The binder covered a surface formed by helix residues and neighboring loops of a helix-turn-helix transcriptional regulator from Actinomycetes, where hydrophobic side chains lay among charged ones. The binder was a nanobody, numbered here sequentially along its chain, as is the target.

Target sequence: MTLMDTMTRPTLTRRERVVLARLDEEVTLEEIARELYVTRNTVKSQVRSVYRKLGISSRAEAVRAAKGLDLR

Starting nanobody: QVQLQESGGGLVQAGGSLRLSCAASEHIAFVNTLGWFRQAPGKEREFVAAIRLRDDSTYYADSVKGRFTISRDNAKRTQYLQMSSLKPEDTAVYYCAASLKEEITTDPEYYLYWGQGTQVTVSS

The predicted pose of the binder on its target:
Amino acid sequence: MTLMDTMTRPTLTRRERVVLARLDEEVTLEEIARELYVTRNTVKSQVRSVYRKLGISSRAEAVRAAKGLDLR
Amino acid sequence: QVQLQESGGGLVQAGGSLRLSCAASEHIAFVNTLGWFRQAPGKEREFVAAIRLRDDSTYYADSVKGRFTISRDNAKRTQYLQMSSLKPEDTAVYYCAASLKEEITTDPEYYLYWGQGTQVTVSS
Repeated sequence: MTLMDTMTRPTLTRRERVVLARLDEEVTLEEIARELYVTRNTVKSQVRSVYRKLGISSRAEAVRAAKGLDLR
Repeated sequence: QVQLQESGGGLVQAGGSLRLSCAASEHIAFVNTLGWFRQAPGKEREFVAAIRLRDDSTYYADSVKGRFTISRDNAKRTQYLQMSSLKPEDTAVYYCAASLKEEITTDPEYYLYWGQGTQVTVSS
């Protein structure tokens, strides 16, 4: 039938989407941490999780992913 | 991580046919659109064709409409570009791509995953 019938697809968590939406090729993890009122290590962990889930390894890829998910 | 790999490129005479294949190294859970782009020397990468996985709807660049067909085999994690009635102006490196976007887009900035490209050369 449709992709709706296979709704076991993994998803990004709310925090992961929020962090992903703020990534670009210039921003630092410290800057994101300040904006979100969390530690740098928390942001780093979220970025690592997003990269693993999407199978990406670069900021350029993260920007494209955010565009594709309509987060920017 | 996720890798796309094209195959099937080569040298062909004008009027001929080629079938390009693109295999994904693993299932890409977030992908909603598959596409093909091409780039000729000295030109920008241009959209060729795309297919939306939800309903298999397709969209083609005007320059290839009626000559090229995009398809896919989800079980094999493979997409195909059947090219017919090839012209010298189809000469380019062809890239397969995949996007998280639900609607088809011709803008390469929305395609997250890319192959390394396969050369297609159409001689006159």

In the starting model, the binder's CDR1 lay against target P10, T11, L12 and L54, while its CDR3 ran along the target from E61 to D70. All structures and outcomes were computed, and none was checked by experiment. Each step was compared with the parent, the best design up to that point.

## Step 1: L112R

L112R gave a predicted loss in binding. In CDR3, L112 had packed against target I56, E61 and A65, and with arginine the model could not place the binder reliably. Although E61 offered an opposite charge, a long, charged side chain probably fitted poorly against the nonpolar I56 and A65.

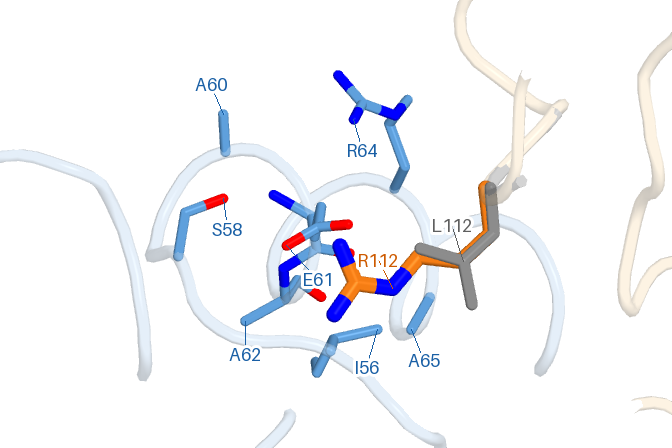
L112R laid onto the parent's pose near target I56, E61 and A65, with the old side chain gray, the new one orange and target residues blue. Only one of the repeated predictions is pictured each time, with dashes for its possible hydrogen bonds; some don't hold up in repeat predictions, and the text doesn't count them.

## Step 2: L53I/Y111K

With L53I/Y111K, predicted binding was far weaker. No dependable pose emerged. The binder's L53, in CDR2, had made no lasting contact, while Y111 in CDR3 had hydrogen-bonded through its backbone to target R64. Lysine may have been repelled by that arginine, but the substitutions were not tested separately.

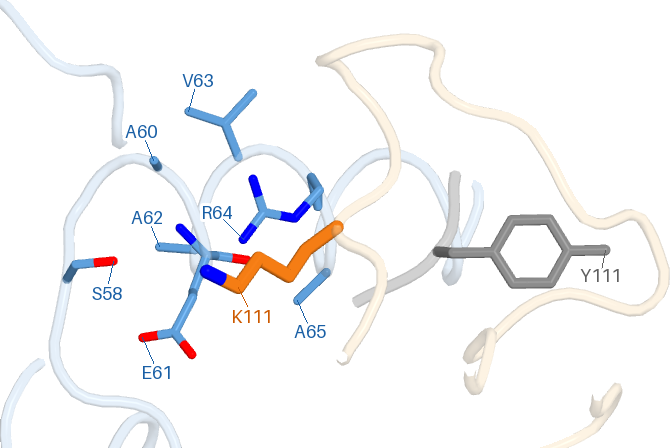
Y111K laid onto the parent's pose, with target E61, R64 and A65.

## Step 3: A29Y/L112V

A29Y/L112V scored above the parent and replaced it. In CDR1, Y29 kept alanine's backbone hydrogen bond to target R9 and its packing on P10, and now packed against R9 too. V112 gave up target I56, kept E61 and A65, and added packing and a backbone hydrogen bond with R64. Either change could have helped.

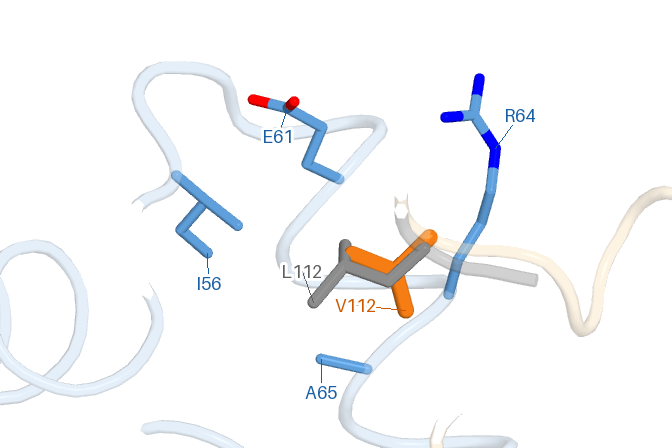
L112V among target I56, E61, R64 and A65.

## Step 4: P108H

P108H left predicted binding about the same and was not kept. Proline and histidine both only grazed target R64, so this CDR3 position seemed peripheral to the interface.

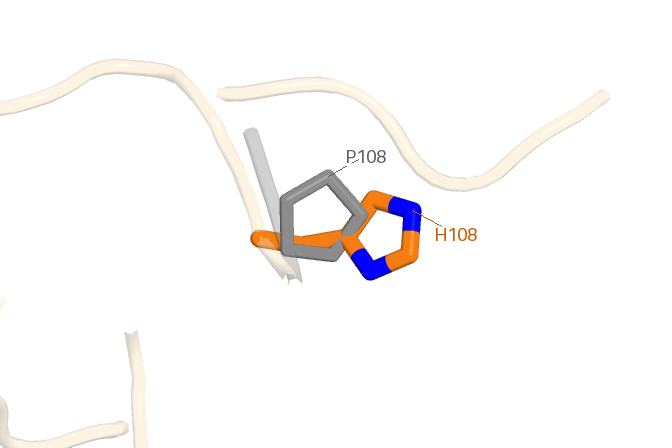
P108H, with no target residue close enough to be drawn.

## Step 5: Y29V

Y29V scored level with the parent, and tyrosine stayed. Valine still packed on target P10 but lost both the packing and the backbone hydrogen bond with R9. Those R9 contacts were apparently dispensable.

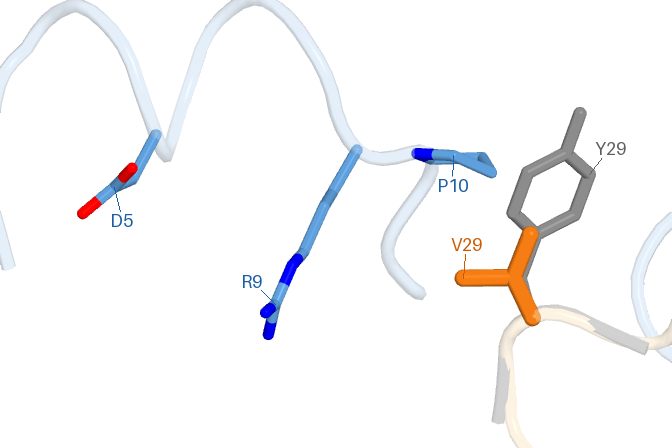
Y29V beside target D5, R9 and P10.

## Step 6: I28L/E109Q

I28L/E109Q brought a predicted gain, and both substitutions were carried forward. Residue 28 in CDR1 had no persistent target contact before or after. In CDR3, E109's salt bridge to target K67 gave way to a hydrogen bond and packing from Q109. A neutral amide costs less to desolvate than a carboxylate, which might have helped, though an indirect effect of L28 remained possible.

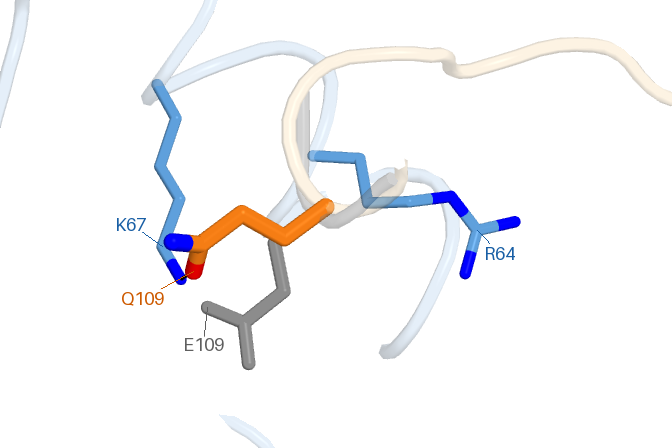
E109Q with target R64 and K67.

## Step 7: Y29D/Y111D

Y29D/Y111D was computed to be strongly unfavorable. Y29 had rested on target R9 and P10, and Y111's backbone had bonded to R64, but the variant had no reliable placement. Nearby target arginines were evidently not enough to make this pair of aspartates suitable replacements for the rings.

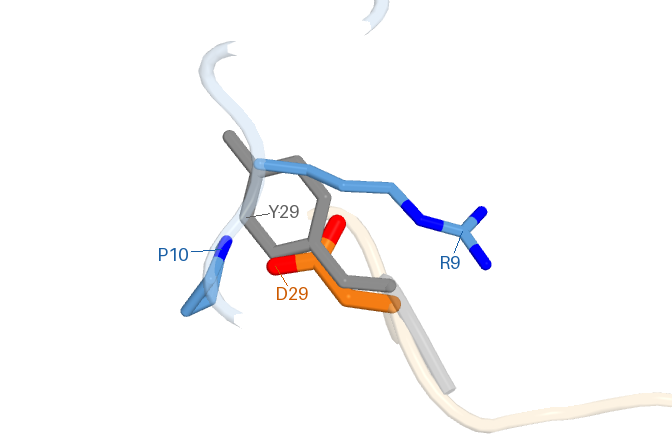
Y29D laid onto the parent's pose beside target R9 and P10.

## Step 8: V112D/Y113G

V112D/Y113G scored far below the parent. The model found no convincing pose. V112 had packed on target R64 and A65, and its CDR3 neighbor Y113 had packed on target L54 and hydrogen-bonded to its backbone. Aspartate put a charge into a packing site and glycine removed a whole side chain, and either could have been damaging.

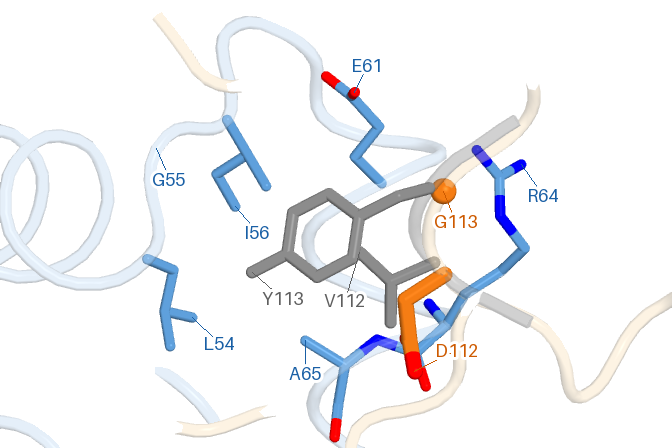
V112D/Y113G laid onto the parent's pose, with target L54, I56, E61, R64 and A65.

## Step 9: Y29P/Y110R

For Y29P/Y110R, the predicted loss was large. In CDR3, R110 kept tyrosine's packing on target K67, adding a hydrogen bond to its backbone and a salt bridge to D70. In CDR1, P29 held on to target P10 but lost R9, and the binder's F30 lost target L12. Since valine had lost R9 harmlessly, proline may have distorted the loop, although a cost from R110 could not be excluded.

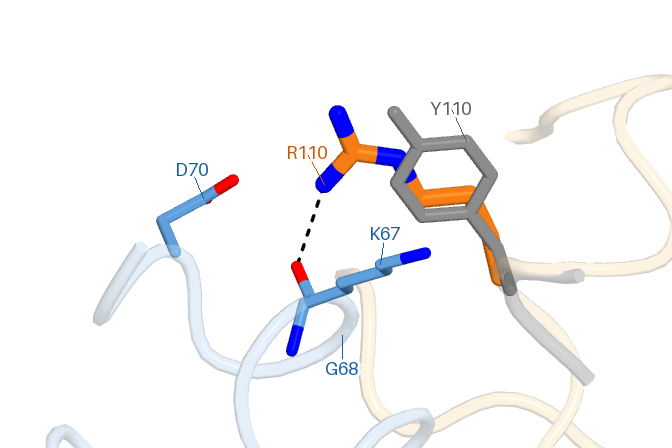
Y110R with target K67, G68 and D70.

## Step 10: L100P

L100P made the design more likely to bind, by the model, and it became the parent. In CDR3, proline lost leucine's contact with target A65 but stayed on G68 and L69. The binder's K101 gained a backbone-to-backbone hydrogen bond with G68, and Y113 gained packing on target I56. Proline's restricted backbone may have held the loop in a better-fitting shape.

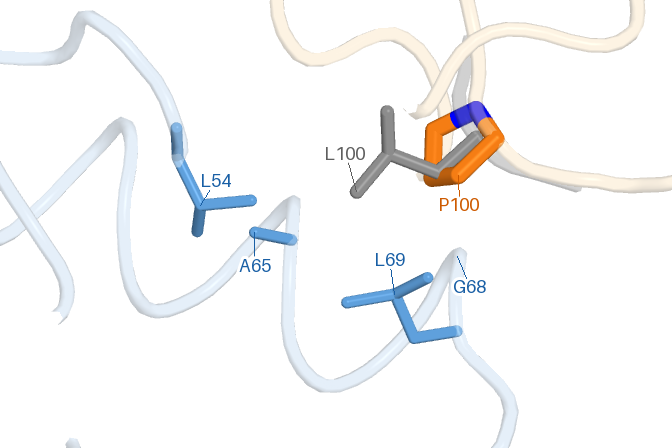
L100P near target L54, A65, G68 and L69.

## Step 11: Y111W

Y111W made no appreciable difference to predicted binding and was set aside. Tryptophan preserved the backbone hydrogen bond to target R64, while the binder's K101 lost its backbone bond to G68. The larger ring seemed to be tolerated without adding a contact.

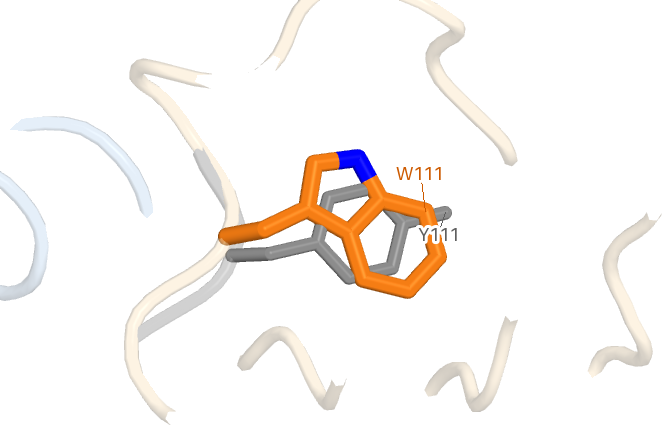
Y111W, with no target residue near enough to be shown.

## Step 12: P100I/V112L

Predicted binding was much weaker with P100I/V112L. I100 reached target A65 as well as G68 and L69, and L112 traded valine's R64 contacts for I56 and E61 while staying on A65. The binder's Q109 lost its packing on target K67, and Y113 its packing on I56. Removing proline while placing two larger side chains at A65 may have shifted CDR3.

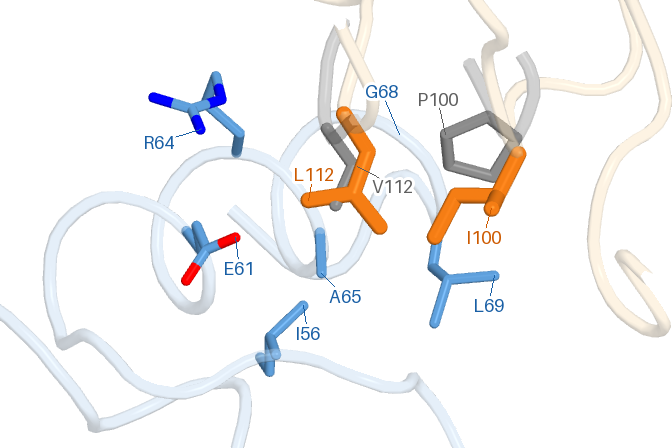
P100I/V112L with target I56, E61, R64, A65, G68 and L69.

## Step 13: Y29F/P100A

Y29F/P100A scored below the parent. F29 kept tyrosine's contacts with target R9 and P10 and also reached M7, while A100 packed on G68 and L69 as proline had. The contacts did not explain the decline. A more flexible CDR3 was plausible, but neither substitution was isolated.

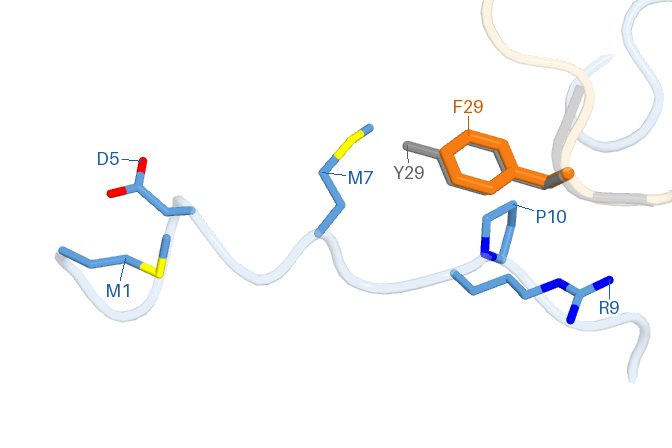
Y29F beside target M7, R9 and P10.

## Step 14: Y111G

By the model, Y111G was far less likely to bind. No trustworthy pose remained, even though Y111 had bonded to target R64 through its backbone, which glycine also has. With tryptophan tolerated here, the inference was that a large ring supported the loop shape presenting that backbone. This also fitted the earlier lysine and aspartate variants.

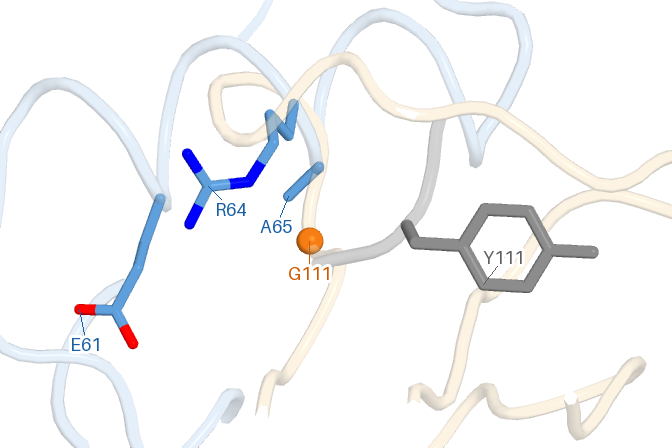
Y111G laid onto the parent's pose near target E61, R64 and A65.

## Step 15: K101N/V112Y

K101N/V112Y produced a large predicted loss. K101 had packed on target G68, bonded to its backbone and formed a salt bridge with D70, and V112 had sat against R64 and A65. The variant's placement was uncertain. Asparagine could not supply the salt bridge and tyrosine may have been too bulky, but their shares were unknown.

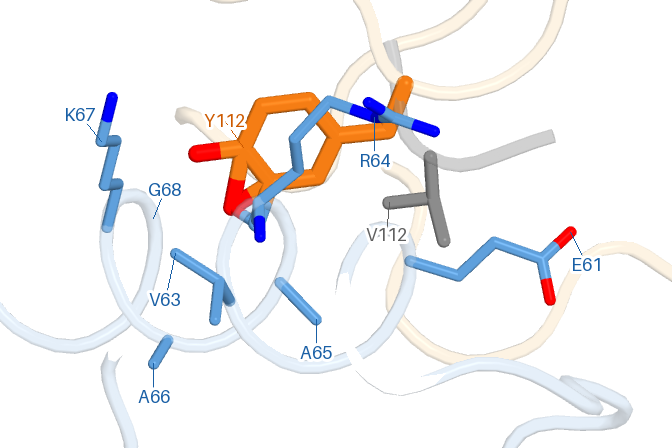
V112Y with target E61, R64, A65 and K67.

## Step 16: F30Y/Y111D

F30Y/Y111D was computed to be highly unfavorable. The binder again lacked a reliable pose. F30 had nestled among target P10, T11, L12 and L54, a largely nonpolar site where a hydroxyl might be costly. However, removing the ring from Y111, whose backbone bonded to target R64, could have been sufficient, so F30Y could not be judged alone.

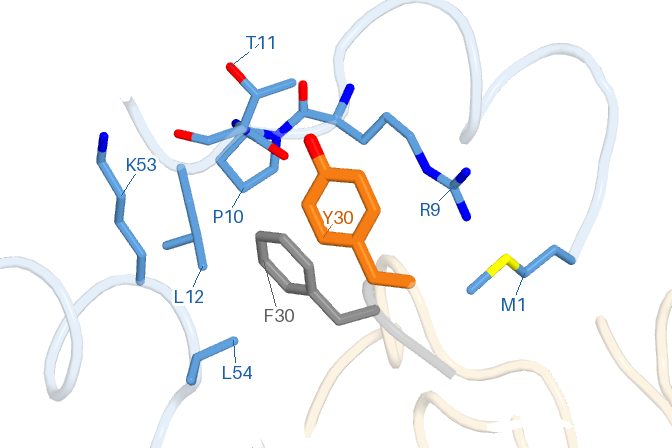
F30Y laid onto the parent's pose among target P10, T11, L12 and L54.

## Step 17: Y111W/V112L

Y111W/V112L strengthened predicted binding and was kept. W111 retained the backbone hydrogen bond to target R64. L112 kept valine's contacts with R64 and A65 and added E61. The binder's framework residue W114 gained packing on R64, while Y113 lost target I56. Y111W alone had been neutral, and V112L had scored far below the parent alongside P100I, so leucine's value probably depended on the surrounding loop.

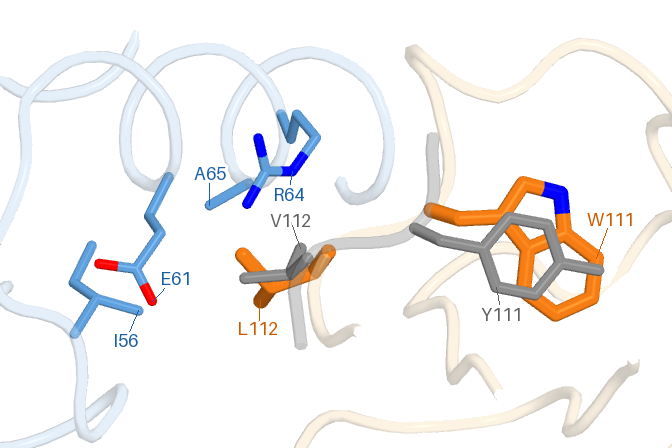
Y111W/V112L with target I56, E61, R64 and A65.

## The resulting design

The step 17 design was the best overall, with a confidently modelled interface and predicted binding far stronger than at the start. It carried I28L, A29Y, L100P, E109Q and Y111W, and position 112 had returned to leucine.

Final nanobody: QVQLQESGGGLVQAGGSLRLSCAASEHLYFVNTLGWFRQAPGKEREFVAAIRLRDDSTYYADSVKGRFTISRDNAKRTQYLQMSSLKPEDTAVYYCAASPKEEITTDPQYWLYWGQGTQVTVSS

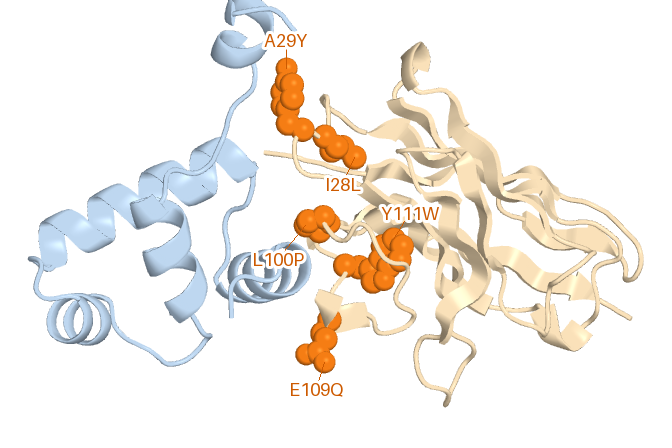
The whole final complex, with the target pale blue, the binder pale orange and side chains that differ from the start as orange spheres.

## What this target wants

The predictions favored a CDR3 fitted closely along target E61 to D70. That meant proline at binder position 100 against G68 and L69, lysine at 101 reaching D70, and glutamine at 109 with tyrosine at 110 against K67. Position 111 called for a large aromatic ring, with its backbone bonded to R64, and 112 for a modest aliphatic side chain, valine or leucine according to context, against R64 and A65.

The favored designs also kept Y113 bonded to the backbone of target L54, and F30 in the hydrophobic patch of target P10, T11, L12 and L54, though neither was changed alone. Position 29 accepted tyrosine or valine on P10, and 108 accepted proline or histidine.

The clearest substitutions to avoid, by the model, were glycine at 111 and arginine at 112. Paired substitutions also argued, less directly, against charge at 111, aspartate or tyrosine at 112, aspartate or proline at 29, and replacing P100. Despite the target's many charges, the predictions favored packing and a well-supported loop over added charged partners.